# Side-chain changes in a minibinder for Bsp6I

The target is the type II restriction enzyme Bsp6I from Bacillus sp.

Target sequence: MALHDFVKIDKSRFEDAVKAYFLWKELNALIKNSHNRGINFPETISETLLCAAMGFELNRGTGGDAREPKTQAIIESKATSNWDRDTTSFSPSENFDALYFLRLNQRDDELYIYNTGINSDDLKSIQVNKTQTLGDQQAQGRRPRFSVIKFIIEANDIEPVAKVELRTKKIIKL

Starting binder: RRRFYDPDHPRYRRYRERYPNHDDIPGPYGRAFARFESALLQLLAPNGDYSDIDYLQDLYRYFRRLQ

All structures and binding effects here come from computation, and only experiments could confirm them.

## Round 1: L44M and P46E

With L44M and P46E in the binder's second helix, predicted affinity rises. L44 only grazes the target's R13, whereas the longer, flexible M44 rests against target T44. P46 has no stable partner, but E46 lies against R13 and forms a backbone hydrogen bond with it, despite the nearby negative charge of target D16.

Binder N47 also gains a hydrogen bond to R13. Closer engagement of this arginine may explain the gain, though neither change is tested alone. This design becomes the current lead.

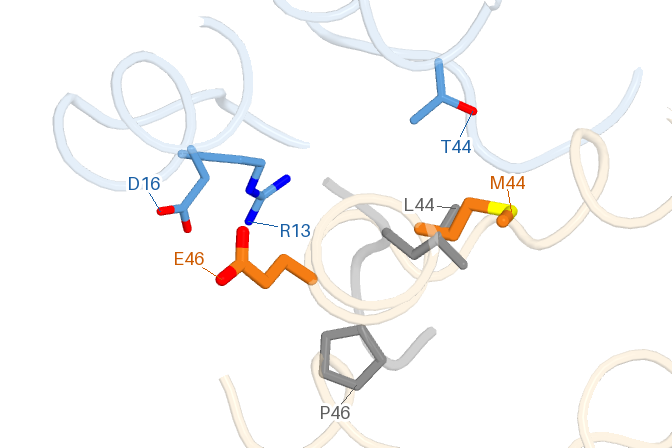
P46E and L44M near target R13, D16 and T44, with old side chains in gray laid onto the new pose, new ones in orange and target residues in blue. In every panel, a dashed line is a polar contact in that particular model; the text goes by what most predictions agree on, which may be fewer bonds.

## Round 2: R35N, F36L, N47P and G48D

The combination of R35N, F36L, N47P and G48D is expected to hurt. N35 loses the arginine's salt bridge to target E26, and L36 no longer reaches target L27 and P42. P47 gives up the asparagine's hydrogen bonds to target R13 and T48, although it gains a backbone bond to R60. Loop position 48 only brushes R60 either way. Several losses could contribute, and the current lead stays.

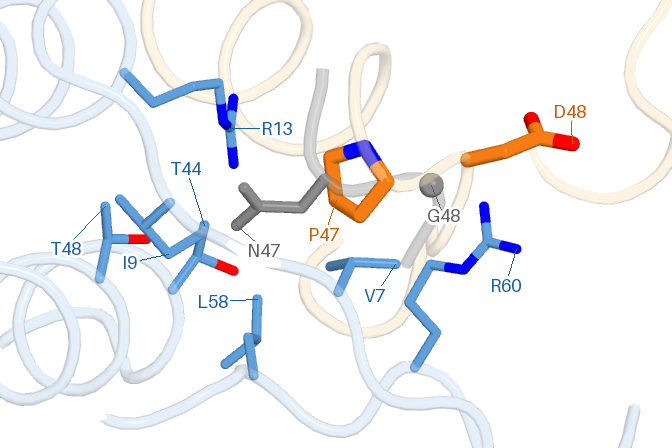
N47P and G48D among target residues including R13, T48, L58 and R60.

## Round 3: R3E and L66R

Computed binding goes down with the loop changes R3E and L66R. Position 3 has no lasting target contact in either form. R66 keeps the leucine's contact with target H35 and adds a hydrogen bond, while binder Y29 shifts its own bond from H35 to S34. The contacts do not clearly explain the decline, and both changes are dropped.

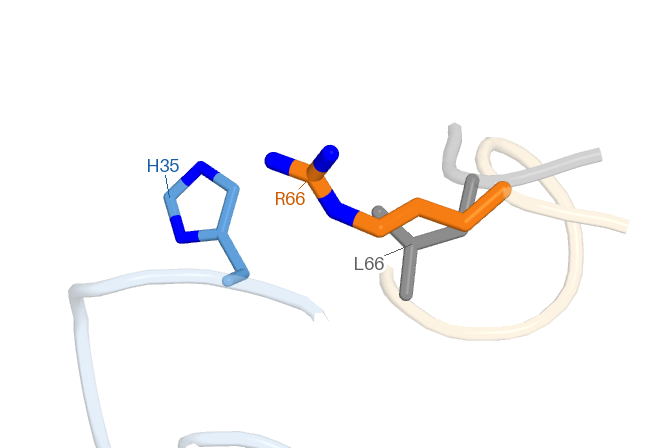
L66R beside target H35.

## Round 4: F4P, Y5L, L59V and F63L

The variant with F4P, Y5L, L59V and F63L comes out slightly ahead in the prediction. Loop positions 4 and 5 make no steady contact before or after. In the third helix, V59 keeps the contact with target I39, and L63 touches both L27 and I31 of the target, where F63 in the current lead touches only I31.

Leucine may fit this hydrophobic patch a little better, and binder Y62 also gains a hydrogen bond to the backbone of target R37. No single change can take the credit, and all four carry forward.

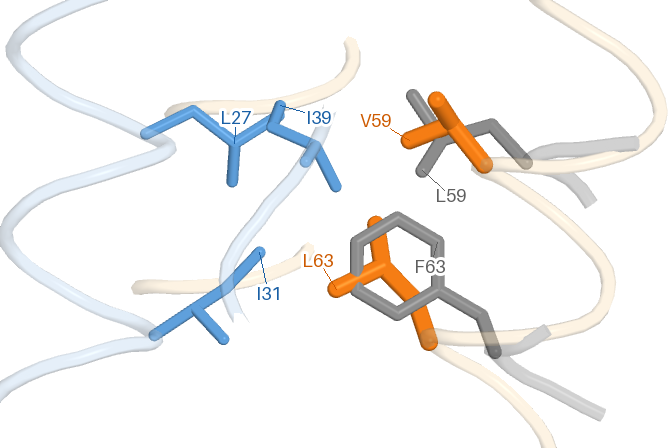
F63L and L59V against target L27, I31 and I39.

## Round 5: D49S and L66S

For D49S and L66S, both in loops, the predicted effect is negative. S49 removes a negative charge near target E47 and touches R60, while S66 adds a hydrogen bond to the existing contact with target H35. However, binder L43 and N47 lose, respectively, their packing and hydrogen bond with target R13. Those losses, or the smaller nonpolar surface at 66, may outweigh the gains. Neither change is kept.

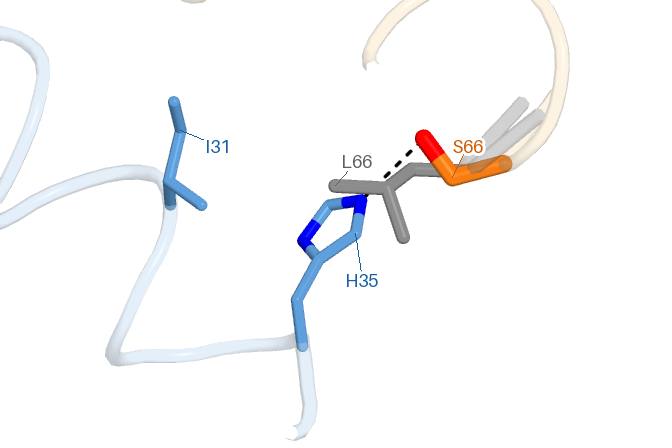
L66S near target I31 and H35.

## Round 6: V59L

Restoring leucine with V59L leaves predicted affinity about the same. The larger side chain reaches target L27 as well as I39, but binder F33 and F36 lose contact with L27. Packing seems to be redistributed with no net benefit. The current lead keeps V59.

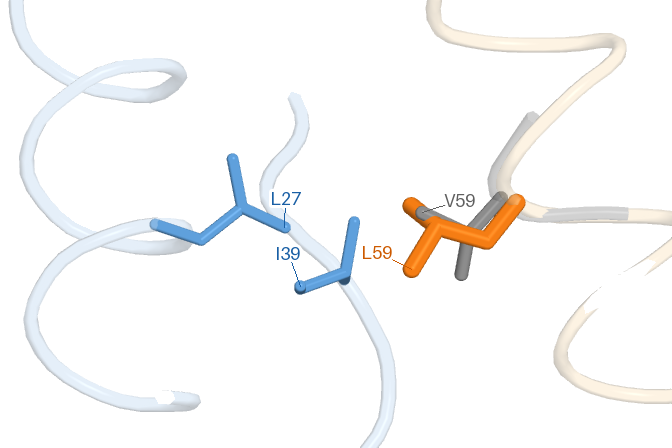
V59L with target L27 and I39.

## Round 7: L5F and E46Q

L5F and E46Q come out level in the prediction. Position 5 still has no stable partner. Q46 lies against target R13 and replaces the like-charge pairing with target D16 by a hydrogen bond. That looks favorable, but removing the negative charge may also weaken attraction to R13. The current lead is unchanged.

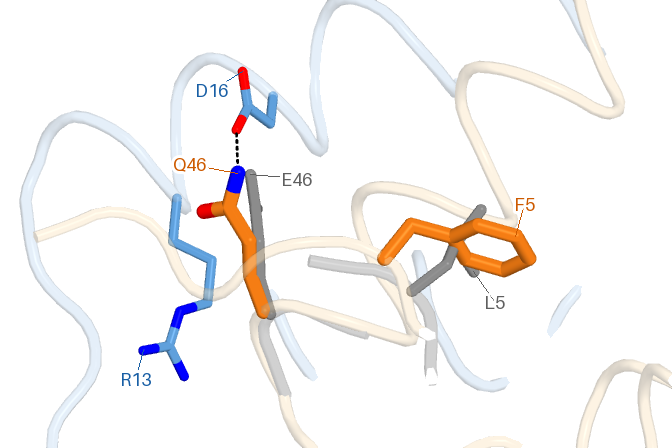
The E46Q and L5F variant, with target R13 and D16.

## Round 8: F36L

On its own, F36L has a neutral predicted effect. Leucine keeps the contacts with target L23 and W24 and loses those with L27 and P42. A smaller hydrophobic side chain apparently suffices, which suggests that the decline in round 2 involves the other changes. F36 stays.

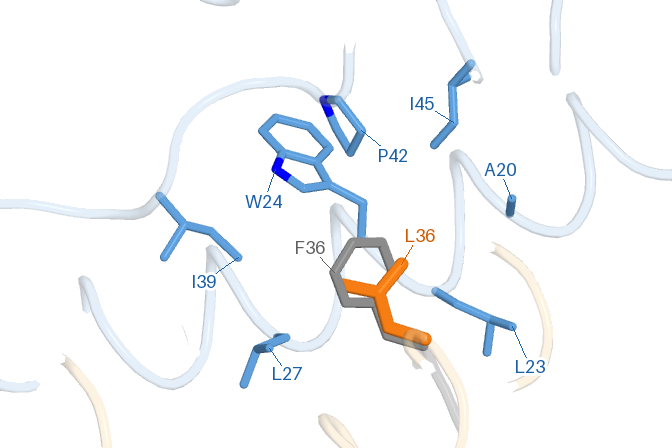
F36L in the target patch that includes L23, W24, L27 and P42.

## Round 9: P28V

Computed binding holds steady with P28V in the second helix. Proline and valine both rest on target L30, so either small nonpolar side chain seems adequate. The current lead retains P28.

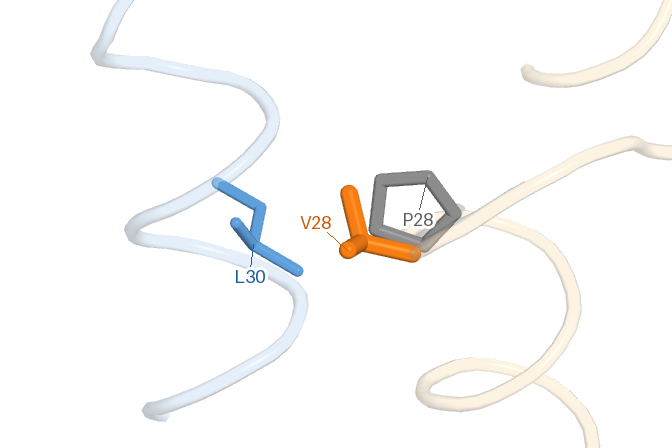
P28V next to target L30.

## Round 10: G30R

G30R, also in the second helix, is expected to help. Neither residue makes a steady target contact, so the contacts do not explain the gain. One possibility is that replacing flexible glycine with a good helix former steadies the helix that presents binder Y29, F33 and F36. The change joins the current lead.

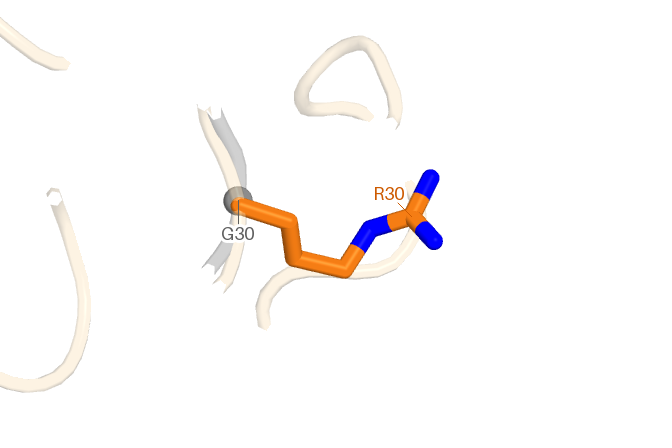
G30R, with no target residue near enough to be drawn.

## Round 11: E46D, N47D, I53L and Y62K

Predicted affinity falls with E46D, N47D, I53L and Y62K. D46 loses the backbone hydrogen bond to target R13, while D47 forms a salt bridge with R13 but gives up the bond to target T48. Position 53 has no regular contact in either form.

K62 preserves the tyrosine's bond to the backbone of target R37 and its contact with I39, yet no longer lies against R37. A slender lysine may be a poor substitute for a broad ring, although its effect is not isolated. None of the four is kept.

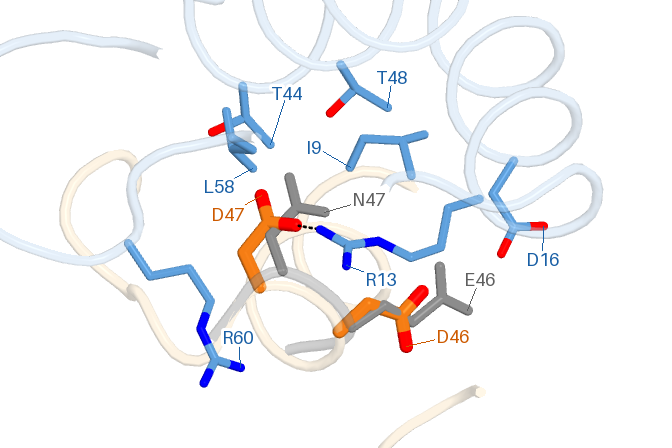
N47D and E46D near target residues including R13, D16, T48 and R60.

## Round 12: N21T and Y62R

Together, N21T and Y62R make little difference to computed binding. Loop position 21 has no steady partner either way. R62 loses the tyrosine's contact with target I39, but still lies against R37 and hydrogen-bonds to the backbone of both R37 and G38. The extra bond may offset the lost packing and the closeness of two positive charges. The current lead stands.

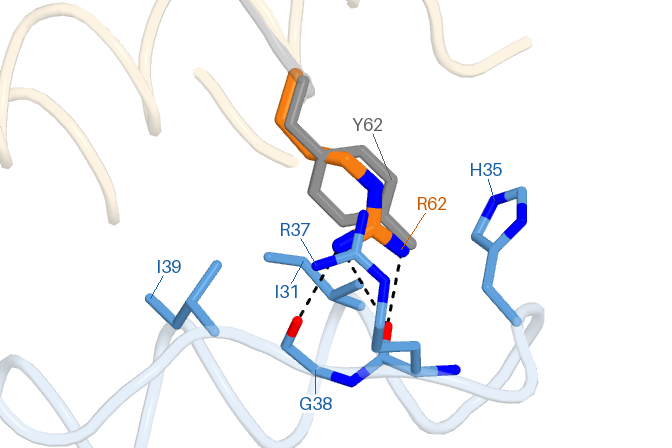
Y62R beside target I31, H35, R37, G38 and I39.

## Round 13: R35Y

With R35Y, predicted affinity is essentially unchanged. Tyrosine keeps the contact with target L23 and loses the salt bridge to E26. That bridge may be worth little, as is common for ion pairs exposed to water. R35 remains.

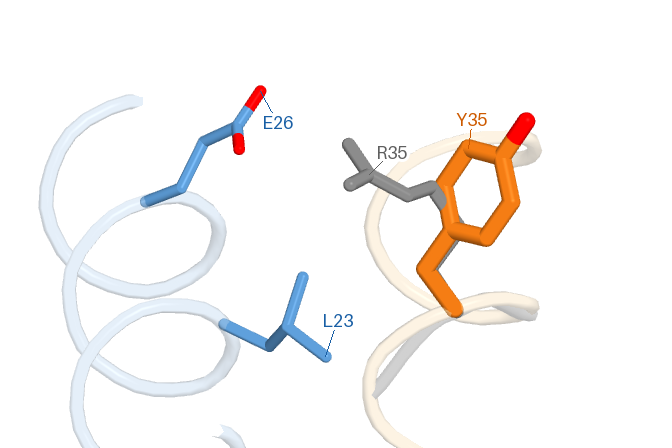
R35Y near target L23 and E26.

## Round 14: A32M, L40S, E46G and Y55H

The set A32M, L40S, E46G and Y55H roughly ties with the current lead in the prediction. M32 extends the alanine's contact with target L27 to L23 and E26. Meanwhile, S40 loses the leucine's packing against target P42, T44 and I45, and G46 hardly reaches R13. H55 keeps the bond to the backbone of target N40 and the contact with P42, but stops packing against N40.

Methionine may compensate for these losses, but the contacts alone do not account for the tie. The set is not adopted.

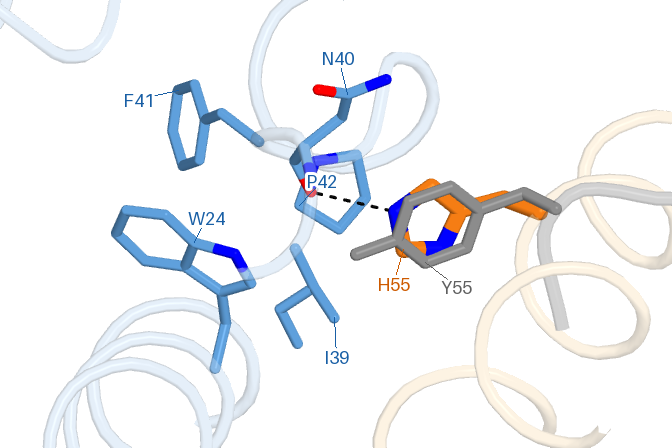
Y55H among target W24, I39, N40, F41 and P42.

## Round 15: E46D and N47D

The predicted effect of E46D and N47D is neutral. As in round 11, a salt bridge to target R13 appears, while the backbone bond from position 46 and the bond to target T48 vanish, perhaps an even trade. The decline in that round therefore probably involves I53L or Y62K. The current lead keeps E46 and N47.

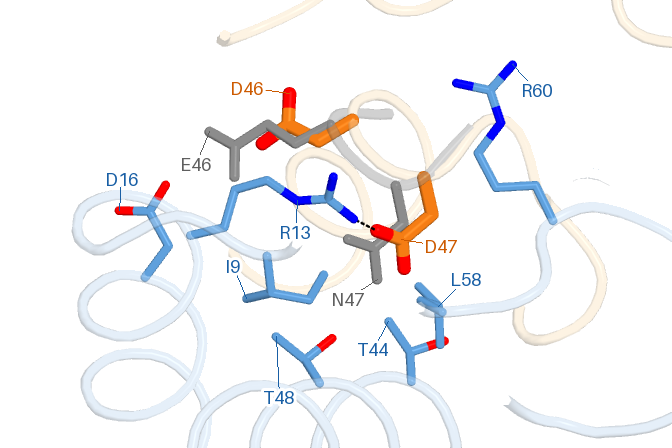
N47D and E46D with target residues including R13, T48, L58 and R60.

## Round 16: R3W, Y29L, R35Y and Q42N

The variant with R3W, Y29L, R35Y and Q42N comes out behind in the prediction. W3 removes a positive charge near target R60 without gaining a contact, and position 42 only skims target D16 either way. Y35 again loses the bridge to target E26, which is tolerated alone. L29 still meets target L30 and I31 but lacks the hydroxyl that bonds to H35, making Y29L a plausible but unproven cause. All four are dropped.

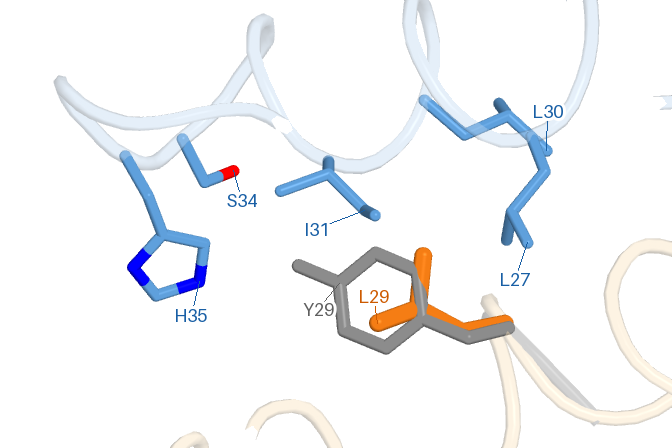
Y29L facing target L27, L30, I31, S34 and H35.

## What the predictions favor

The best design overall is the lead from round 10, carrying F4P, Y5L, G30R, L44M, P46E, L59V and F63L. Its predicted binding is far better than that of the start, and its interface is modelled with confidence.

Final binder: RRRPLDPDHPRYRRYRERYPNHDDIPGPYRRAFARFESALLQLMAENGDYSDIDYLQDVYRYLRRLQ

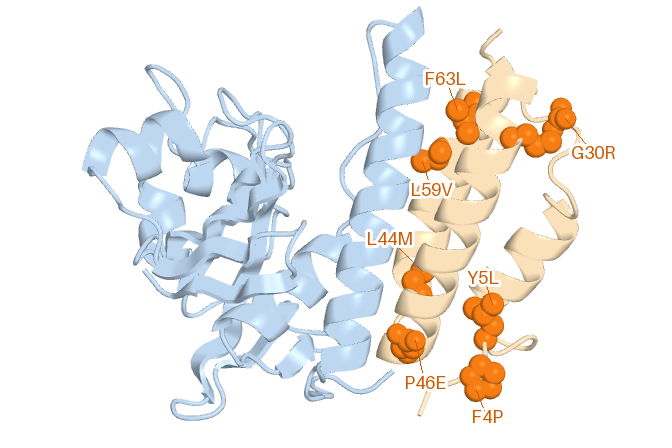
The final complex, with the target in pale blue, the binder in pale orange and side chains that differ from the start as orange spheres.

The predictions favor a hydrophobic face built from two helices. Binder Y29, F33, F36, V59 and L63 cover target L23, W24, L27, L30, I31 and I39, while binder L40, L43 and M44 meet the region around target T44 and I45. Size is somewhat flexible, since leucine does about as well at 36 and 59.

Around this face, they favor hydrogen-bonding or acidic residues at binder positions 46 and 47 to engage target R13, and side chains that both pack and hydrogen-bond at 29, 55 and 62. Arginine is preferred to glycine at binder position 30 even without a contact, whereas the salt bridge from binder R35 appears dispensable.

Changes to avoid, tentatively, are proline at 47, leucine at 29, lysine at 62, and serine or arginine in place of L66. Each appears only alongside other changes in a variant with lower computed binding, so its individual cost is uncertain.